The target is a metal-binding protein from Pseudomonadaceae.

Target sequence: MKNTRVRLANLMLVASIALPLFQSFSHAEEQLSIDVYRDANCGCCKNWVKHMQANGFEVHDHVETNMSAVKERLGVTPHLASCHTAVVNGKFAEGHVPAEQVKELAKRSDLAGMAVPGMVVGSPGMEYGDQQQPYQVLGLTKQGAEQIVAQYPQK

Starting minibinder sequence: AFKSDKDEYEYIAFKNKLINYNLDIEFLLKKGKIEEAEKVIKKFKELFKSKKSKRYMKIYLKKQQ

Co-folded model of the target and the binder:
Amino acid sequence: MKNTRVRLANLMLVASIALPLFQSFSHAEEQLSIDVYRDANCGCCKNWVKHMQANGFEVHDHVETNMSAVKERLGVTPHLASCHTAVVNGKFAEGHVPAEQVKELAKRSDLAGMAVPGMVVGSPGMEYGDQQQPYQVLGLTKQGAEQIVAQYPQK
Amino acid sequence: AFKSDKDEYEYIAFKNKLINYNLDIEFLLKKGKIEEAEKVIKKFKELFKSKKSKRYMKIYLKKQQ
């Protein structure tokens, strides 16, 4: 009789504890996954992969023999093109995009992708001492319009 | 003008490699890493072996003017 009451109370306590666990599951925003496509033997590409990993991304690294086909399929126009092409939540991240903007891109439903065109000294994975070229992170909308998403250095 | 979108993508890839090799060589030499720089210089020279890459170099040099 009394042991039955204690066991029922314990079951109710377990149910009460389960509510905080649901909040924990809701708060456990999953690690973002990103696919990176690149030529073999790309040192700056590998450095960018490390930048993404350091910022919490699970990176799936792919060596490609036909990068122009990858870029064309993803809607990366030639003037946006860099040494690697990444995909997060079905949207392209072209080149040395800072992890902050890649995280933003993952949440943006209005964009087809973001880019840092070319090979910009001082962008993530392109560190050559203390040199810093100013650059913009460009966004491409699903309608094909370009916008400036961020500017570096900031301010 | 480029022959196709594929040709333009390949030119951009060539230009990006050209820039990256130059930066790598300069940085290694500044750090006194001569043997590593020599290895990169060998790869850099390979970039110019094809007719296509020689054409891209001409396009690149013209755009610098």

All structures here are generated by a model, and every effect on binding is predicted from them rather than measured.

Step 1 makes two replacements in the starting binder, the initial reference: D to S at position 24 and F to I at position 27. Carrying both, the binder is predicted to attach to the target far less firmly. In the reference, these first-helix residues both lie against target Y128, with D24 hydrogen bonding to it and F27 also reaching target G129. The variant cannot be placed reliably, which suggests that this patch helps position the helix. The reference stays.

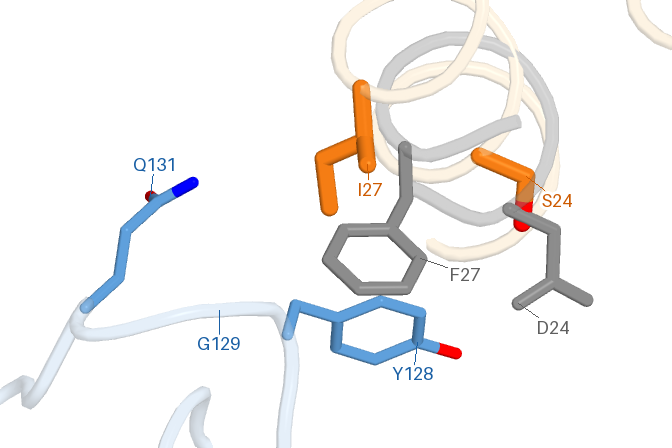
D to S at position 24 and F to I at position 27 near target Y128, G129 and Q131, with old side chains gray, new ones orange and target residues blue. Only one of the repeated predictions is pictured each time, with dashes for its possible hydrogen bonds; the description keeps to bonds found in a majority of the models.

Step 2 tries Y to E at position 9 and L to W at position 23. Per the model, the pair probably lowers affinity sharply. Binder Y9 normally sits among target S68, K71, E72, V76, T77 and P78 and hydrogen bonds to the V76 backbone, while binder L23 meets target V121 and Y128. No dependable binding mode emerges. An acid near target E72 or crowding by tryptophan could be responsible, and neither replacement is kept.

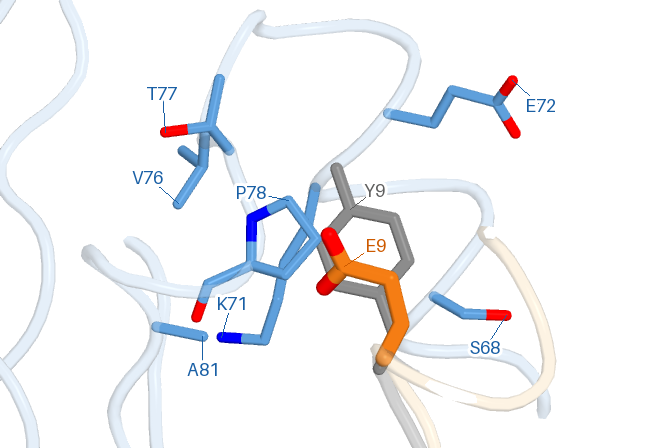
Y to E at position 9, overlaid on the reference pose near target K71, E72, V76 and P78.

Step 3 combines K to G at position 17 with F to Y at position 27. Of the two designs, the better predicted binder is the reference, by a wide margin. Glycine gives up the salt bridge from binder K17 to target D39 and may also destabilize the first helix. Binder Y27 keeps target Y128 but loses G129. These effects cannot be separated.

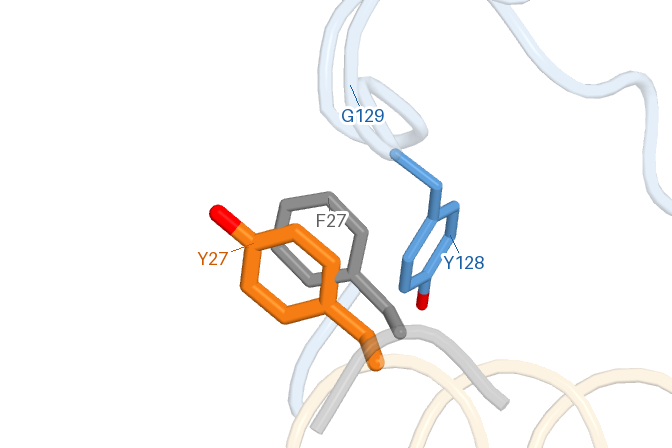
F to Y at position 27, beside target Y128 and G129.

Step 4 introduces E to N at position 8 and N to D at position 16. Provided both are present, the binder's modelled hold loosens, so the reference stands. Position 8 touches target P78 either way, while binder D16 retains target M119 but loses G118. A charge may be harder to bury there than a neutral amide, though asparagine at position 8 also favors a helix less than glutamate does.

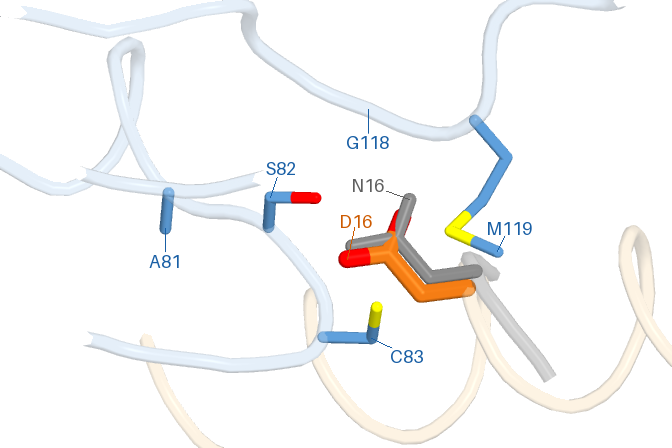
N to D at position 16, with target S82, C83, G118 and M119.

Step 5 tests K to I at position 17 and K to I at position 30. Given these replacements, the variant is expected to fall far short of the reference. Binder I17 only grazes target D39, and I30 loses a marginal contact with target Q131. Binder N16 trades target G118 for C83 and a hydrogen bond to the S82 backbone, while binder D5 and Y9 disengage from target E72. Together with step 3, this suggests that K17 is useful, though neither step isolates it.

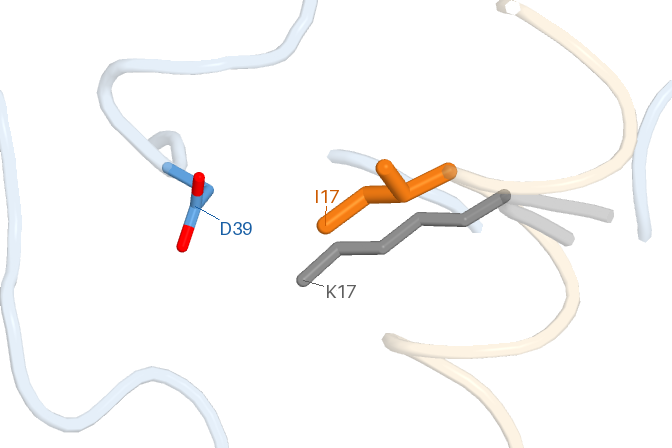
K to I at position 17, next to target D39.

Step 6 makes one replacement, F to V at position 27. This binder should bind less avidly than the reference, according to the model, and is set aside. Valine still touches target Y128 but no longer reaches G129. The broad phenyl ring probably covers this target loop better than a short, branched side chain.

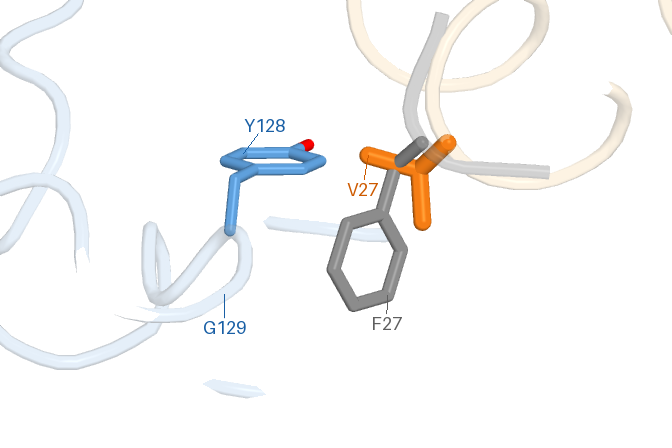
F to V at position 27, facing target Y128 and G129.

Step 7 pairs Y to N at position 9 with L to V at position 23. With these, the binder is computed to attach much less firmly, and the reference remains. Both side chains shrink, and the model finds no trustworthy placement. Asparagine probably cannot fill the tyrosine's site around target K71 and P78, and valine may be too short for target V121 and Y128.

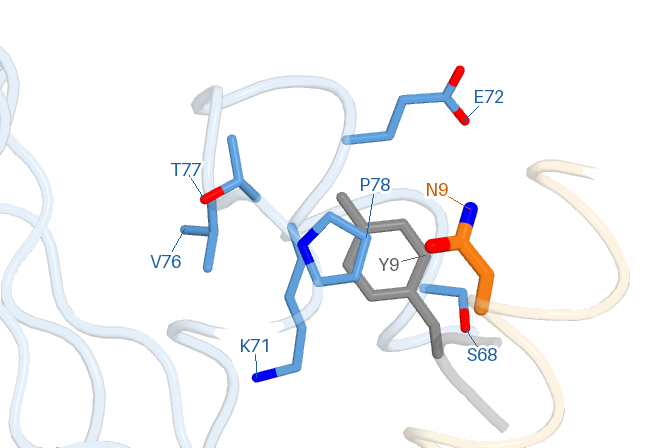
Y to N at position 9, among target S68, K71, V76 and P78.

Step 8 tries I to W at position 12 and I to E at position 19. The model indicates a probable large drop in affinity, so both are discarded. In the reference, binder I12 rests on target A81 and binder I19 on target M119. The variant's position is too uncertain to read contacts from. Tryptophan may be too bulky for the first site, and glutamate may suit the nonpolar methionine poorly.

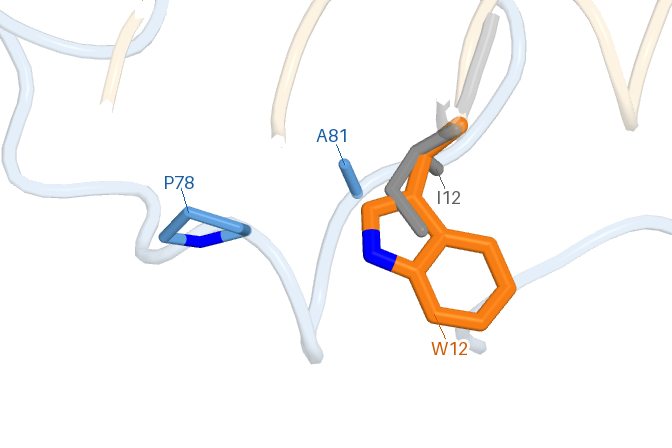
I to W at position 12, overlaid on the reference pose beside target P78 and A81.

Step 9 changes E to I at position 8. Between the reference and this variant, the better predicted binder is the variant. Both side chains lie against target P78, so the gain comes with no new partner. A hydrocarbon probably matches the proline ring better than charged glutamate or the polar asparagine of step 4. The design with I8 becomes the reference.

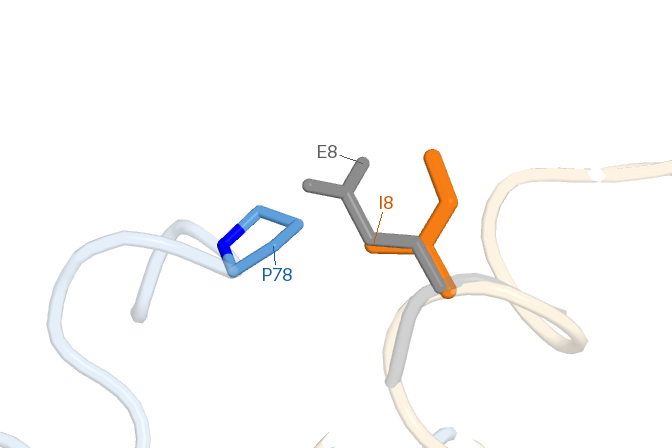
E to I at position 8, against target P78.

Step 10 brings A to Q at position 1 and N to E at position 20. With both present, the binder's hold is predicted to tighten. Position 1, in a loop, has no lasting target contact either way. Position 20 stays on target M119, adds contact with C44, and exchanges its hydrogen bond to target Y128 for bonds to the backbone of G43 and C44. These two residues begin a target helix, where exposed backbone NH groups typically welcome a carboxylate, so E20 is the likelier contributor. The gain comes even though binder N16 loses target G118 and binder K17 loses its salt bridge. Both replacements carry forward.

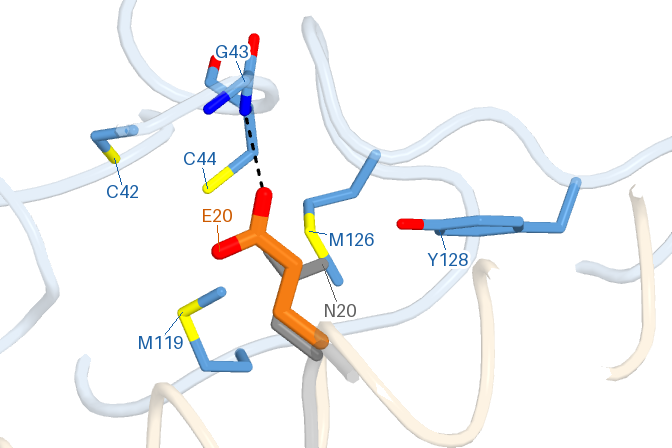
N to E at position 20, near target G43, C44, M119 and Y128.

Step 11 tests K to F at position 43, in the binder's second helix. Given this replacement, the variant is expected to roughly equal the reference, which stays. The lysine has no persistent partner, whereas the ring meets target N41, and binder K17 regains its salt bridge to target D39. The contacts do not explain why these additions bring no clear benefit.

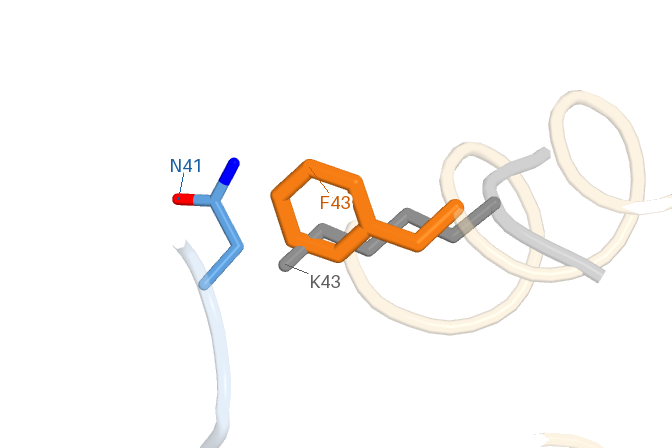
K to F at position 43, beside target N41.

Step 12 combines L to F at position 23 with D to F at position 24. In the model, this binder should bind far less avidly than the reference. Binder F23 keeps target V121 and Y128, while binder F24 touches Y128 without the aspartate's hydrogen bond. Binder N16 recovers target G118, but binder E20 loses its bond to target G43. The two rings may crowd this end of the helix at the expense of polar contacts, and neither is kept.

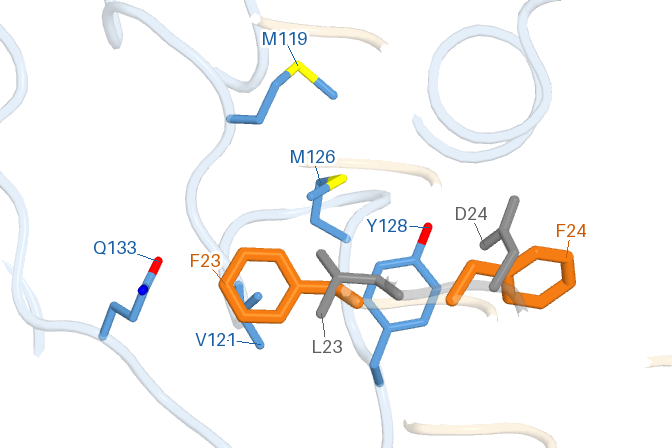
L to F at position 23 and D to F at position 24, around target V121, M126 and Y128.

Step 13 changes Y to H at position 9. Carrying histidine, the binder is predicted to attach far less firmly. The reference tyrosine contacts target S68, K71, T77 and P78 and bonds to the V76 backbone, whereas the variant has no reliable docking position. This time the loss belongs to position 9 alone. The smaller ring probably cannot both fill the site and reach the backbone, and Y9 stays.

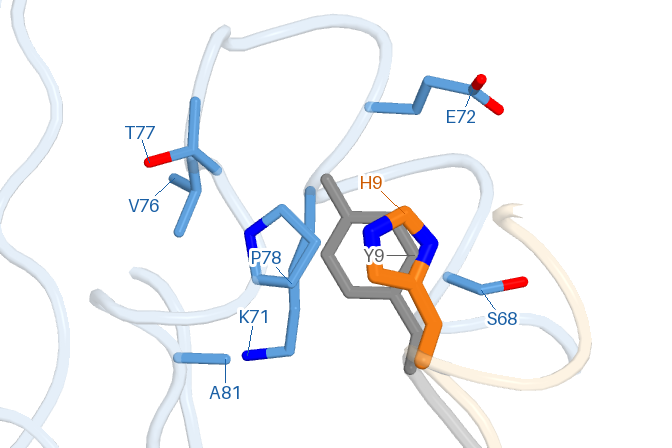
Y to H at position 9, overlaid on the reference pose among target S68, K71, V76 and P78.

Step 14 introduces D to L at position 5 and K to E at position 63. Per the model, the pair probably boosts affinity. Binder D5 holds a negative charge close to target E72; leucine removes it and settles against E72 and P78. Binder K6 also gains target S68, and binder Y9 gains target A81. Position 63, in the third helix, has no stable contact before or after. Relief of repulsion at position 5 is a plausible cause, though it is not isolated. Both replacements enter the reference.

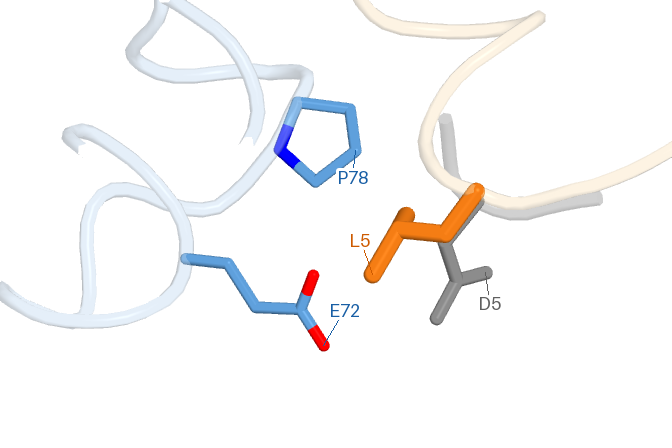
D to L at position 5, next to target E72 and P78.

Step 15 tries Y to A at position 9 and E to Y at position 20. Of the two designs, the reference is by far the better computed binder. Alanine removes the ring and hydroxyl that engage the site around target V76, and Y20 removes the carboxylate that bonds to target G43 and C44. No convincing complex results. After step 13, losing Y9 could be explanation enough, so little can be said about Y20.

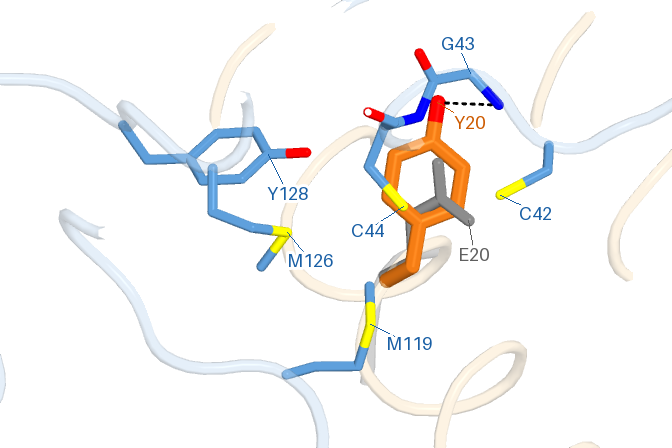
E to Y at position 20, with target G43, C44, M119 and M126.

Step 16 tests E to V at position 20. With valine present, the predicted hold stays about the same, and the reference keeps E20. Valine cannot make the glutamate's hydrogen bonds, but it retains target C44 and M119 and adds M126. Binder K17 swaps a hydrogen bond to the target N41 backbone for the D39 salt bridge. Binder Y9 and I12 lose target A81, while Y9 gains packing against target V76. Nonpolar contact and these adjustments appear to offset the lost bonds.

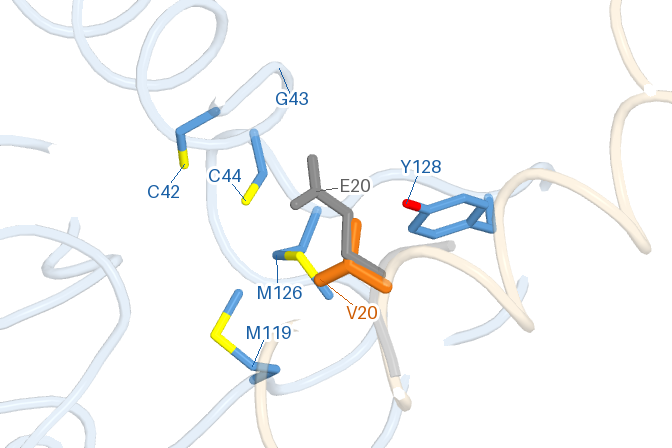
E to V at position 20, among target C44, M119 and M126.

Step 17 pairs F to K at position 27 with E to K at position 46. Given both, the variant is expected to bind far more weakly than the reference. Binder K27 loses target Y128 and G129, and position 46, in the second helix, has no regular partner either way. The binder shifts: its Y9 leaves target S68 and the V76 backbone to bond with target D39, its K6 loses target S68, and its L5 picks up target K71. Losing the ring probably unseats the helix, consistent with step 6, though the added positive charge may contribute.

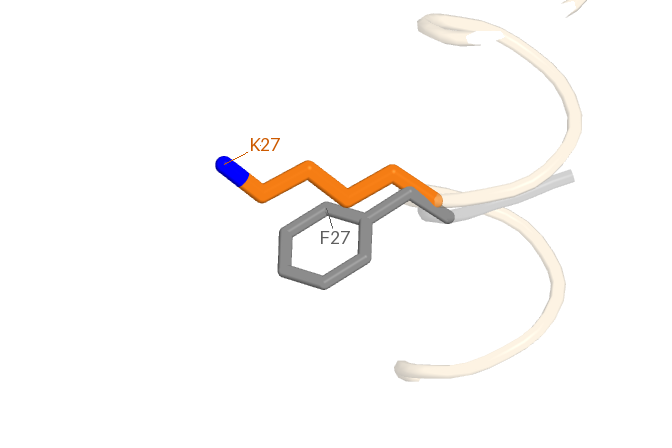
F to K at position 27, with the reference binder overlaid on the variant's pose.

The best design overall is the reference from step 14, predicted to bind far better than the start. It carries A to Q at position 1, D to L at position 5, E to I at position 8, N to E at position 20 and K to E at position 63.

Final sequence: QFKSLKDIYEYIAFKNKLIEYNLDIEFLLKKGKIEEAEKVIKKFKELFKSKKSKRYMKIYLKEQQ

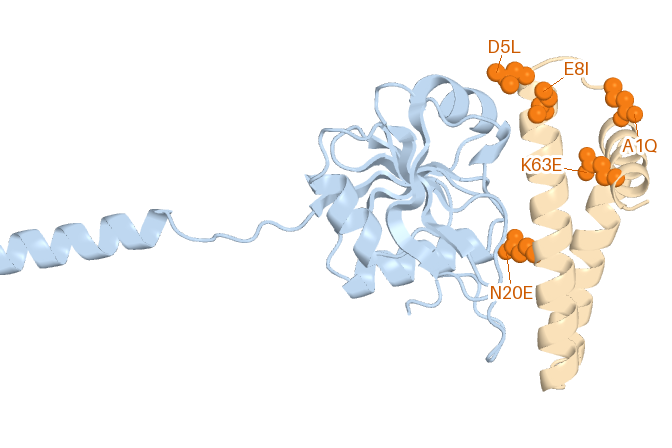
The final complex, with the target pale blue, the binder pale orange and side chains that differ from the start as orange spheres.

For this target, the predictions favor a binder whose first helix carries the interface, with an aromatic residue toward each end. Position 9 calls for tyrosine, which fits beside target K71 and P78 and bonds to the V76 backbone. Position 27 does best with phenylalanine over target Y128 and G129. Near target P78 and E72, nonpolar side chains are favored over acids: isoleucine at position 8 and, less certainly, leucine at position 5. Position 20 accepts either glutamate, bonding to the backbone of target G43 and C44, or valine, lying against the target's methionines.

Evidence from paired replacements also supports keeping binder I12, I19 and L23 as medium-sized nonpolar residues, N16 as a neutral amide, and K17 and D24 for their polar contacts. The predictions disfavor shrinking Y9 or F27 and, more tentatively, placing large rings at positions 12, 23 and 24 or acids at positions 16 and 19. An extra contact from the second helix brings no clear predicted gain.